A phenylalanine sits on a loop of the S1 motif domain of polyribonucleotide nucleotidyltransferase from Koribacter versatilis, with a partly hydrophobic sheet and several charged side chains nearby. This domain is our target, and the binder is an antibody Fv.

Target sequence: GKTYLGTVTRLADFGAFVEILPGTDGLLHISEVAEHRIKDVKDELHEGDQVLVKVLAVDGNRIKLSRK

Starting binder: VH: EVQLVQSGAEVKKPGSSVKVSCKASGGSFRYSAISWVRQAPGQGLEWMGGIILFLGTANYAQKFQGRVTITADESTSTAYMELSSLRSEDTAVYYCARQPAEKEKQERPSWGQGTLVTVSS VL: NFMLTQPHSVSESPGKTVTISCTRSSGSISGYFVYWYQQRPGSAPTTVIYRDTERASGVPDRFSGSIDSSSNSASLTISGLKTEDEADYYCQSYDGDKDIYVFGGGTKLTVL

Modelled complex:
């Protein structure tokens, strides 16, 4: 549940990967980017963007993130 | 360049199962989705299911729900598709395809060479 | 639960231009990237266009992809048509609600 200022490192059809700590990344799934369905992930998020994200779940090294 | 190498052709009897492997080399396996797509003789491409590797979760086309299982092993960069209760209609070429997590234009979707599965008595 | 509809076949003479359409039945075509694949007989598909408009490495610049939001469709355009372009072409897009990919039915391009 903790909030981080992370950096977007990769974009995919299903969301964005965000580095929240050095060497630690999570997936910000497309459904968690905004309250409304976004039209184009590329226009909302770009590599290098800094985004404020909350940790939803951790499963080993698989970290789920949200911007909601 | 990412390469996807699939396991060899198989001949199966009705009612049995088949498990096809897809080993990725090059690129970033962890950040990809792997799709399984089949093509029956003379037919188009049919998406069966896929796995988002970072999440470890698979999603399936409704037609295959209950018969297909898609898994992956990050340590060997290998995805698997298992199709159970085989019928003659399942005779097809089975492809894996990788959809990368793309920030650079050179990381385009890539396809395995295909695996022929023949189901006959 | 959307469909991508392509014409079953198209044909055109060498040197001419052909456009293959890919129409999305529900939701917006511009909401997710569209991919185009070429498949020659007996071969695995290969990527020709990814992310709506980007040519894959080694694909001639006579291949182009576009999106038309008003018709809710994507298009693959091949100019300067050559006999080696004769193949099946498939579009693909993503359903973010279900985390699934959807293929178009495919278009057989004949170059006469």
């Amino acid at each position: 549940g903790k909030t981080y200022l992370g950096t977007v490192t990769r974009l995919a059809d299903f969301g964005a990967f965000v580095e929240i700590l050095p060497g630690t990344d999570g997936l910000l799934h497309i459904s968690e980017v905004a309250e409304h369905r976004i039209k184009d992930v590329k226009d909302e998020l770009h590599e290098g963007d800094q985004v404020l994200v909350k940790v939803l779940a951790v499963d080993g090294n698989r970290i789920k993130l949200s911007r909601k | 360049e990412v390469q996807l190498v699939q396991s060899g052709a198989e001949v199966k009897k009705p009612g049995s199962s088949v498990k096809v492997s897809c080993k990725a080399s090059g690129g970033s396996f962890r950040y990809s989705a792997i799709s399984w797509v089949r093509q029956a003789p003379g037919q188009g491409l049919e998406w069966m299911g896929g796995i988002i590797l970072f999440l470890g979760t698979a999603n399936y086309a409704q037609k295959f729900q209950g018969r297909v299982t898609i898994t992956a092993d990050e340590s060997t960069s290998t995805a698997y598709m298992e199709l159970s209760s085989l019928r003659s209609e399942d005779t097809a070429v089975y492809y894996c395809a990788r959809q990368p997590a793309e920030k650079e234009k050179q990381e385009r979707p890539s396809w395995g060479q295909g695996t022929l599965v023949t189901v006959s008595s | 639960n959307f469909m991508l509809t392509q014409p079953h076949s198209v044909s055109e003479s060498p040197g001419k231009t052909v456009t293959i359409s890919c129409t999305r039945s529900s939701g917006s075509i511009s909401g997710y990237f569209v991919y185009w694949y070429q498949q020659r007989p007996g071969s695995a598909p290969t990527t020709v266009i990814y992310r709506d408009t980007e040519r894959a490495s080694g694909v001639p610049d006579r291949f182009s992809g576009s999106i038309d939001s008003s018709s809710n469709s994507a298009s693959l355009t091949i100019s300067g048509l050559k006999t080696e372009d004769e193949a099946d072409y498939y579009c693909q897009s993503y359903d973010g609600d279900k985390d699934i990919y959807v293929f178009g039915g495919g278009t057989k391009l004949t170059v006469l």

Every structure and binding outcome here is computed rather than measured. Numbering runs sequentially along each chain, without an antibody numbering scheme. Each variant is compared with the parent, meaning the best design so far.

## Heavy-chain K103G

Problem: In which direction does heavy-chain K103G, in CDR-H3, push binding?

Solution: Nowhere; predicted binding stays about level, and the parent stands. The lysine lies against target R10 and E47 and forms a salt bridge with E47. Glycine keeps none of this, which suggests that the lysine's attraction to E47 is offset by its nearness to the positive R10.

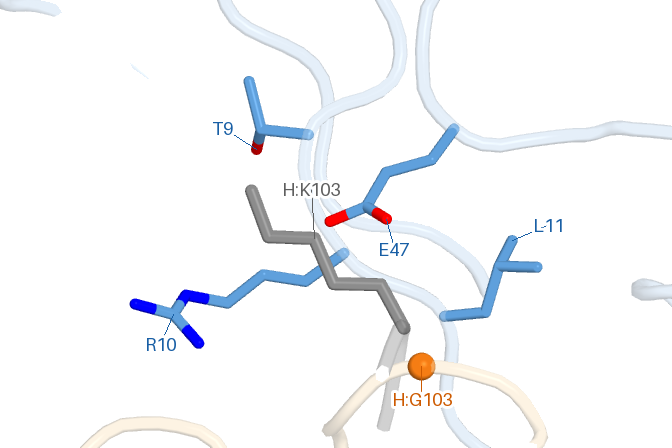
Heavy-chain K103G, with the old residue in gray, the new one in orange, and target T9, R10, L11 and E47 in blue. The close-ups each come from a single predicted structure, whose polar contacts are dashed; the text goes by what most predictions agree on, which may be fewer bonds.

## Heavy-chain E102K/K103S

Problem: Does heavy-chain E102K/K103S weaken binding?

Solution: No, modelled binding looks unaffected, and we keep the parent. Heavy-chain position 102 hydrogen-bonds to target L11 backbone to backbone, a link that survives the charge reversal. Serine at 103 only grazes target R10, so the bridge to E47 again appears dispensable.

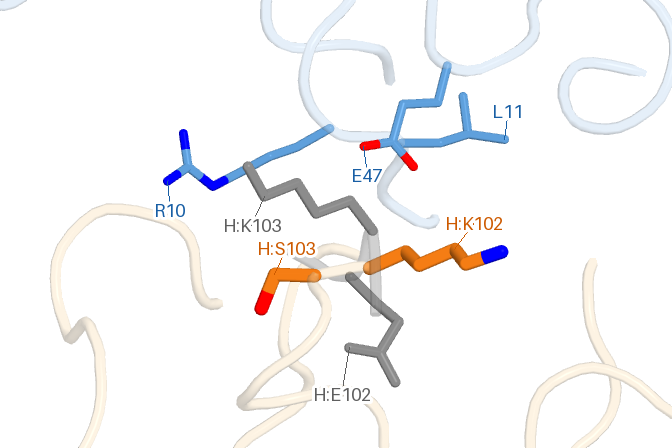
Heavy-chain E102K/K103S near target R10, L11 and E47, with the parent overlaid on the new pose.

## Heavy-chain G56L

Problem: Would heavy-chain G56L, in CDR-H2, be considered an affinity-maturing change?

Solution: Yes, it is predicted to mature affinity, and this variant becomes the parent. Glycine hardly reaches target R62, whereas leucine rests against it, plausibly using the nonpolar stretch of the arginine's side chain.

Contacts shift elsewhere too, so the gain may not be purely local. Heavy-chain Q99 gains a hydrogen bond to target D13, and the backbones of light-chain S30 and G31 bond to target K39 and R37. Among the losses is the salt bridge from light-chain D97 to R37.

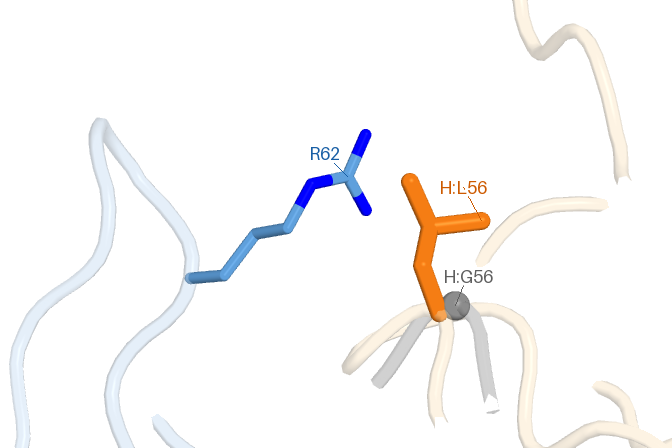
Heavy-chain G56L beside target R62.

## Heavy-chain I52K

Problem: Which way does heavy-chain I52K, in CDR-H2, move binding?

Solution: Downward in the prediction, so the swap is dropped. Both side chains touch target F14, the loop phenylalanine. Isoleucine offers the ring a compact hydrocarbon surface, while lysine probably pays for bringing a charge and a flexible chain into the same space.

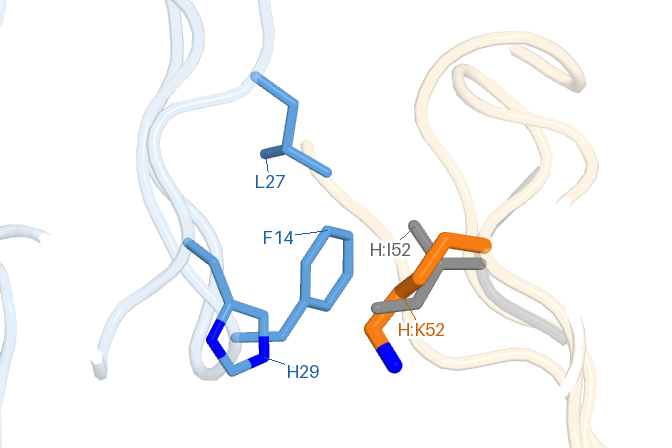
Heavy-chain I52K with target F14, L27 and H29.

## Heavy-chain E102L/K103D

Problem: Does heavy-chain E102L/K103D weaken binding?

Solution: No, it strengthens predicted binding, and both swaps enter the parent. Leucine keeps the backbone bond to target L11 and adds packing against L11, A12 and K42. Aspartate forms a salt bridge with target R10, where lysine offered a like charge, although it now sits near the negative E47. Either swap could supply the gain, and this variant cannot separate them.

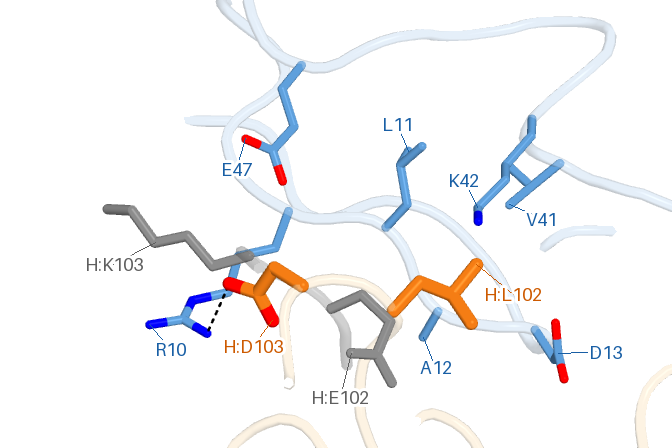
Heavy-chain E102L/K103D among target R10, L11, A12, K42 and E47.

## Heavy-chain Y31W/L55I

Problem: Does heavy-chain Y31W/L55I, spanning CDR-H1 and CDR-H2, count as affinity maturation?

Solution: No, it erodes computed affinity, and neither swap is kept. Tryptophan still covers target R10 and F17 but lacks the tyrosine's hydrogen bond to D25, and heavy-chain R30 loses its salt bridge to that same aspartate. Isoleucine holds target L27 and K64 but lets go of R62. A new hydrogen bond from heavy-chain T57 to target K64 apparently fails to compensate. Either swap may be responsible.

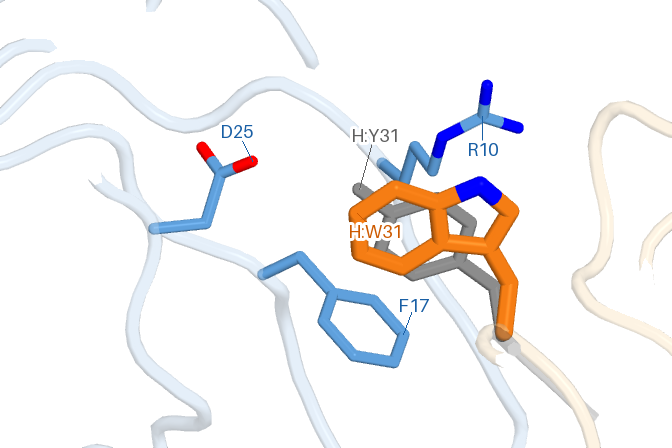
Heavy-chain Y31W with target R10, F17 and D25.

## Light-chain G96N

Problem: In which direction does light-chain G96N, in CDR-L3, push binding?

Solution: Upward, as modelled, and the swap is carried forward. Glycine has no lasting contact with the target. Asparagine hydrogen-bonds to the backbones of target D13 and K39, bonds to R37 and rests on I30. Its short amide can both donate and accept hydrogen bonds, which likely suits this meeting place of loops. Next door, light-chain D95 gains a salt bridge with target R37, and light-chain D97 settles against target S31.

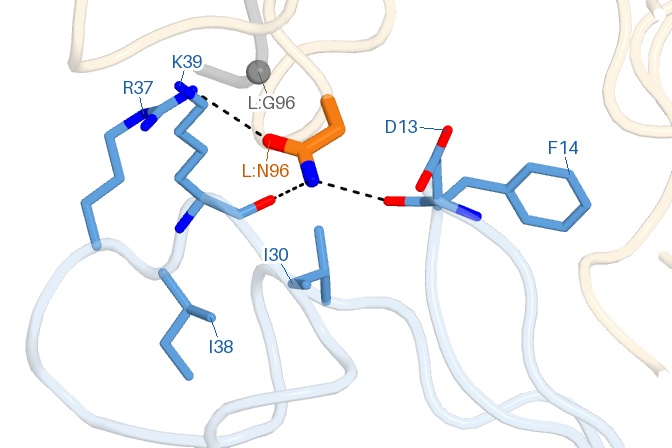
Light-chain G96N among target D13, I30, R37 and K39.

## Light-chain N96V

Problem: Does light-chain N96V weaken binding?

Solution: Yes, predicted binding falls sharply, so asparagine stays. Valine's side chain cannot form hydrogen bonds, and it finds no stable contact in their place. Light-chain G31 and D95 also lose their links to target R37, although light-chain D97 picks up a bridge to it.

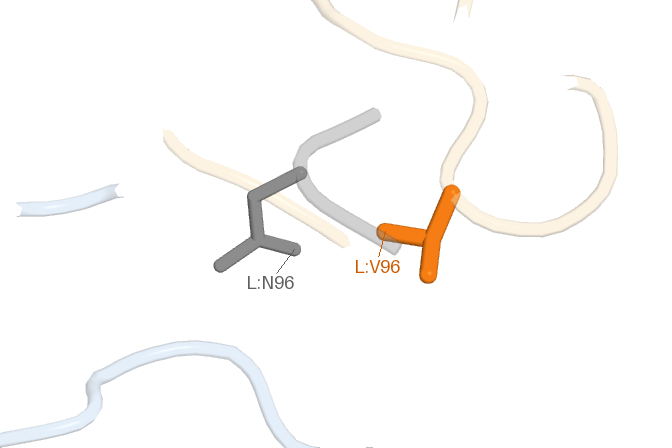
Light-chain N96V, with the parent overlaid on the new pose and no target residue near enough to draw.

## Heavy-chain D103R, light-chain Y32N

Problem: Would heavy-chain D103R together with light-chain Y32N, in CDR-L1, mature affinity?

Solution: No, expected affinity erodes badly, and the parent is retained. Arginine trades the salt bridge with target R10 for one with E47, returning a positive charge to R10's neighborhood. Asparagine replaces the tyrosine's packing against target R37 with a hydrogen bond. The new contacts seem a poor exchange, but we cannot say which swap costs more.

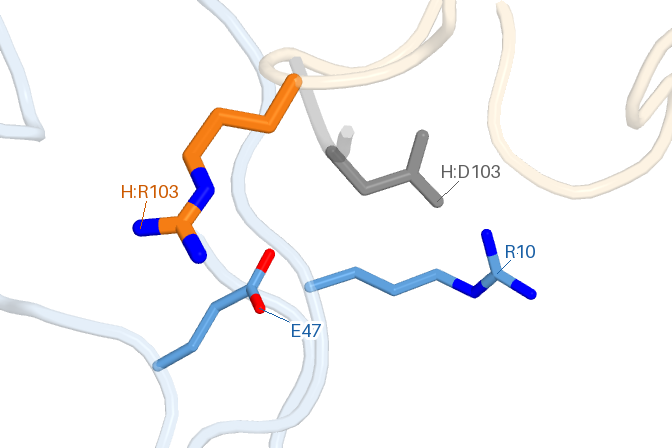
Heavy-chain D103R with target R10 and E47.

## Heavy-chain L102E, light-chain Y32D

Problem: Where does heavy-chain L102E combined with light-chain Y32D send binding?

Solution: Far downward in the prediction, and the pair is discarded. Glutamate bridges to target R10 but gives up the leucine's packing on L11, A12 and K42, along with the backbone bond to L11. Aspartate bridges to target R37 in place of the tyrosine's packing, and light-chain N96 loses its bond to target D13. Salt bridges, which compete with water, may not repay such losses, though neither swap is tested alone.

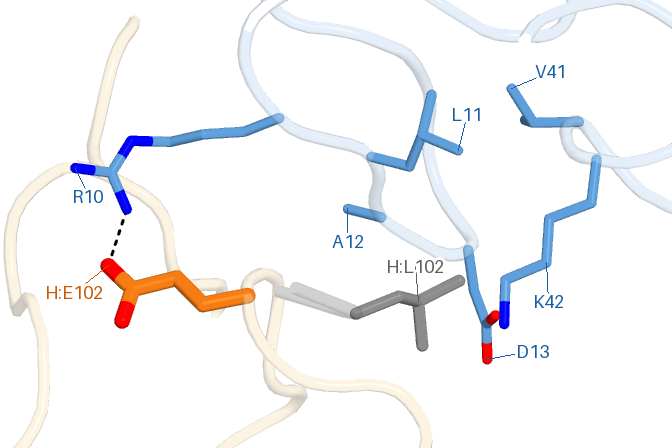
Heavy-chain L102E near target R10, L11, A12 and K42.

## Light-chain F33H

Problem: Is binding weakened by light-chain F33H, in CDR-L1?

Solution: No, computed binding looks much the same, and the parent is unchanged. Phenylalanine lies against target D13, K39 and D40. Histidine loses D13 but keeps K39 and D40, so a smaller, more polar ring seems adequate on this charged surface.

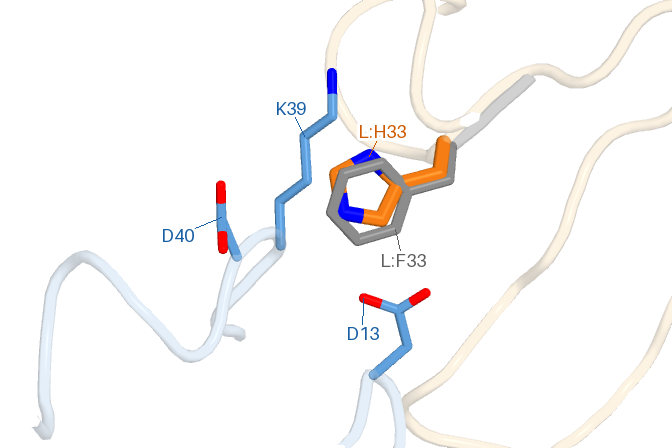
Light-chain F33H beside target D13, K39 and D40.

## Light-chain N96I

Problem: Would light-chain N96I be considered an affinity-maturing change?

Solution: No, it erodes predicted affinity severely and is set aside. Isoleucine merely brushes target R37, leaving the asparagine's hydrogen bonds and its contact with I30 unreplaced. Light-chain G31 and D95 again release R37. Like valine, isoleucine is nonpolar and branches next to the backbone, a shape that may fit poorly here.

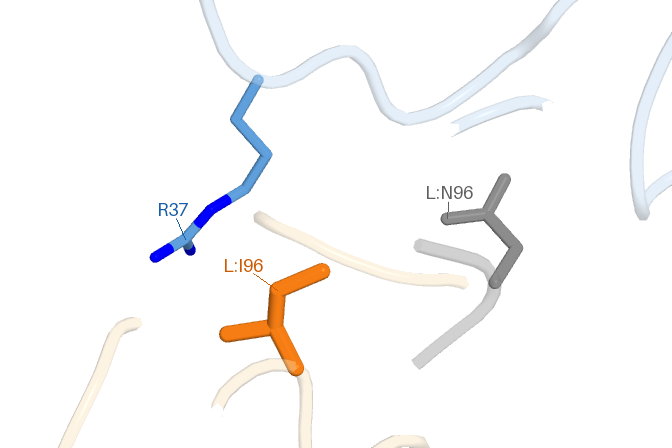
Light-chain N96I near target R37, with the parent overlaid on the new pose.

## Light-chain T53S/N96L

Problem: In which direction does light-chain T53S/N96L push binding?

Solution: Downward, as computed, so the parent stands. Light-chain position 53, in CDR-L2, makes no persistent target contact with either side chain. Leucine at 96 preserves the packing on target I30 but none of the hydrogen bonds. That makes it the likelier cause, though an indirect effect of the serine remains possible.

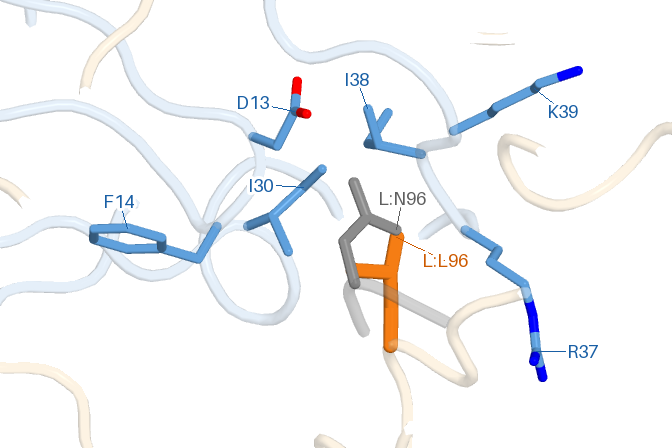
Light-chain N96L among target D13, I30, R37 and K39.

## Light-chain D95E

Problem: Does light-chain D95E, in CDR-L3, weaken binding?

Solution: No, modelled binding holds roughly steady, and we keep the aspartate. The longer glutamate loses the salt bridge with target R37, but light-chain D97 takes it over, and heavy-chain E107 gains one with target K42. Neighboring acids appear able to cover for one another.

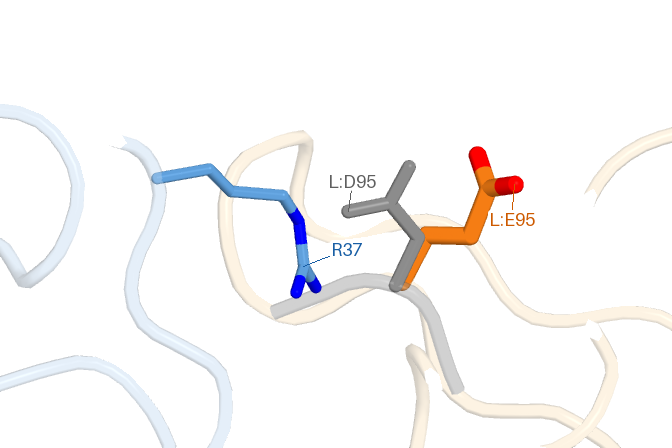
Light-chain D95E with target R37.

## Light-chain N96H

Problem: Does light-chain N96H qualify as affinity maturation?

Solution: No, expected affinity declines, and the swap is not kept. Histidine touches target I30 and K39 and hydrogen-bonds to the backbone of I38, but the asparagine's bonds to D13, K39 and R37 are gone. Polarity alone seems insufficient; the amide's size and geometry probably matter.

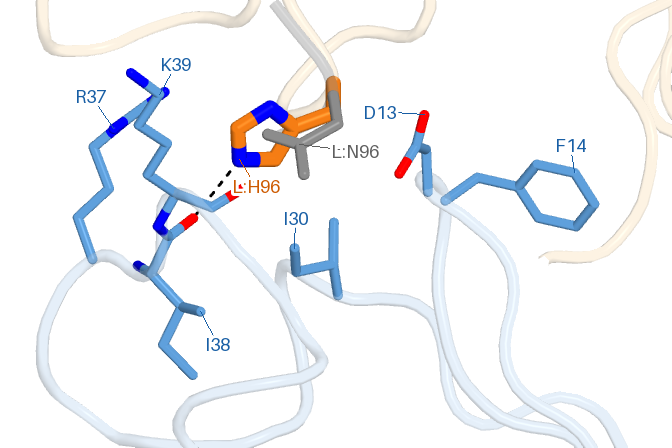
Light-chain N96H among target D13, I30, R37, I38 and K39.

## Heavy-chain I52W

Problem: Which way does heavy-chain I52W push binding?

Solution: Steeply downward in the prediction, so isoleucine remains. Tryptophan still meets target F14, but heavy-chain A33 loses its contact with that ring. Farther away, light-chain F33 leaves target D13, and light-chain D95 leaves target R37. The bulky indole probably disturbs how the Fv seats. Taken with the lysine variant, this suggests that the position needs both nonpolar character and moderate size.

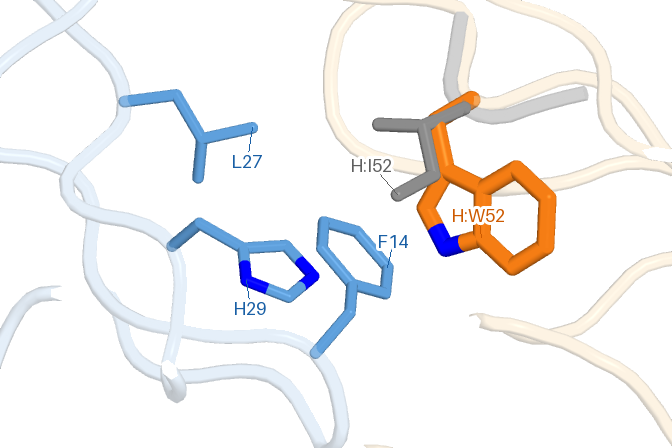
Heavy-chain I52W with target F14, L27 and H29.

## Heavy-chain F54D

Problem: Does heavy-chain F54D, in CDR-H2, weaken binding?

Solution: No, predicted binding is about the same, and the parent stays. Phenylalanine spreads over target F17, D25, G26 and L27. Aspartate retains only the F17 contact and the backbone hydrogen bond to target R62, and it puts a negative charge near D25. Heavy-chain R30 exchanges its bridge to D25 for a bond to the backbone of target N61. These contacts do not explain why the swap is tolerated.

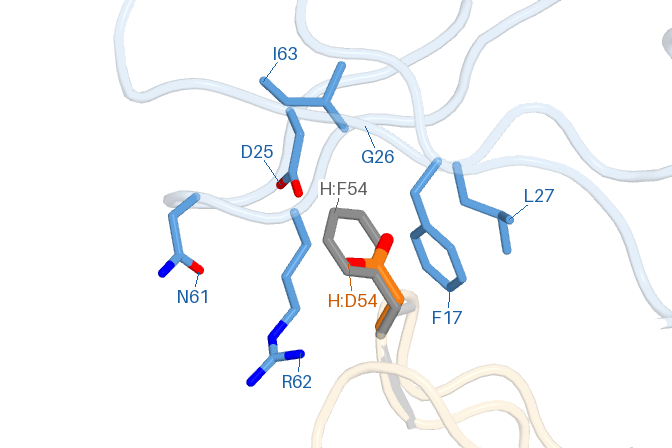
Heavy-chain F54D near target F17, D25, G26, L27 and R62.

## Light-chain F33T

Problem: Would light-chain F33T be considered an affinity-maturing change?

Solution: No, it erodes modelled affinity and is dropped. Threonine reaches target K39 but no longer D13 or D40. Target D13 also loses its salt bridge with light-chain R51 and its backbone bond with light-chain N96. Since histidine is tolerated here, a flat ring may help hold these neighbors in place.

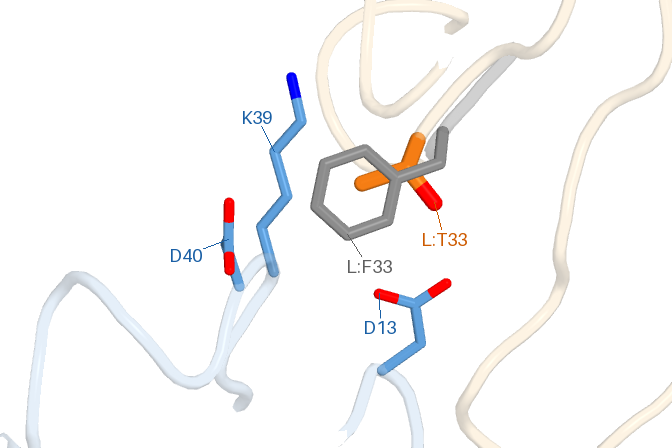
Light-chain F33T beside target D13, K39 and D40.

## What the target wants

The best design carries heavy-chain G56L/E102L/K103D and light-chain G96N. It is predicted to bind far better than the start, and its interface is modelled with confidence.

Final binder: VH: EVQLVQSGAEVKKPGSSVKVSCKASGGSFRYSAISWVRQAPGQGLEWMGGIILFLLTANYAQKFQGRVTITADESTSTAYMELSSLRSEDTAVYYCARQPALDEKQERPSWGQGTLVTVSS VL: NFMLTQPHSVSESPGKTVTISCTRSSGSISGYFVYWYQQRPGSAPTTVIYRDTERASGVPDRFSGSIDSSSNSASLTISGLKTEDEADYYCQSYDNDKDIYVFGGGTKLTVL

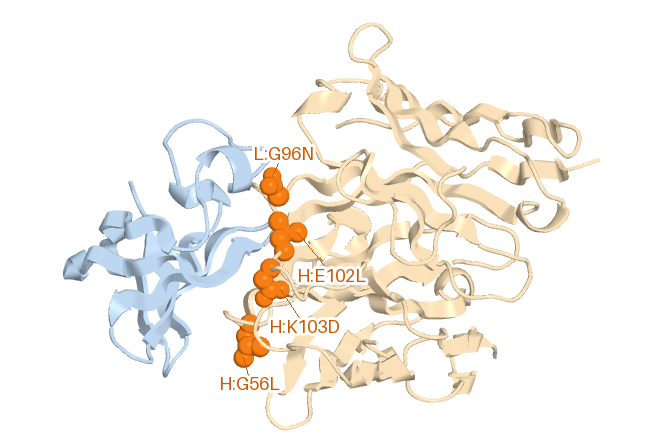
The final complex, with the target in pale blue, the binder in pale orange, and side chains that differ from the start as orange spheres.

On the heavy chain, the predictions favor medium-sized nonpolar side chains: isoleucine at 52 against target F14, and leucine at 56 against target R62. They also favor leucine at 102 over target L11 and A12 together with aspartate at 103 facing R10, supported as a pair. Heavy-chain Y31 and L55 are best left in place on the joint evidence available, while heavy-chain F54 tolerates aspartate despite its broad contact.

On the light chain, the predictions favor asparagine at 96, linking target D13, R37 and K39, and a ring at 33 against target K39 and D40. The acid that pairs with target R37 can apparently come from light-chain position 95 or 97.

They disfavor lysine or a very bulky ring at heavy-chain 52, threonine at light-chain 33, and every replacement tried for light-chain N96, especially valine and isoleucine. Variants that trade packing at light-chain Y32 for polar contacts while also changing heavy-chain L102 or D103 are predicted to bind much more weakly, even with new salt bridges.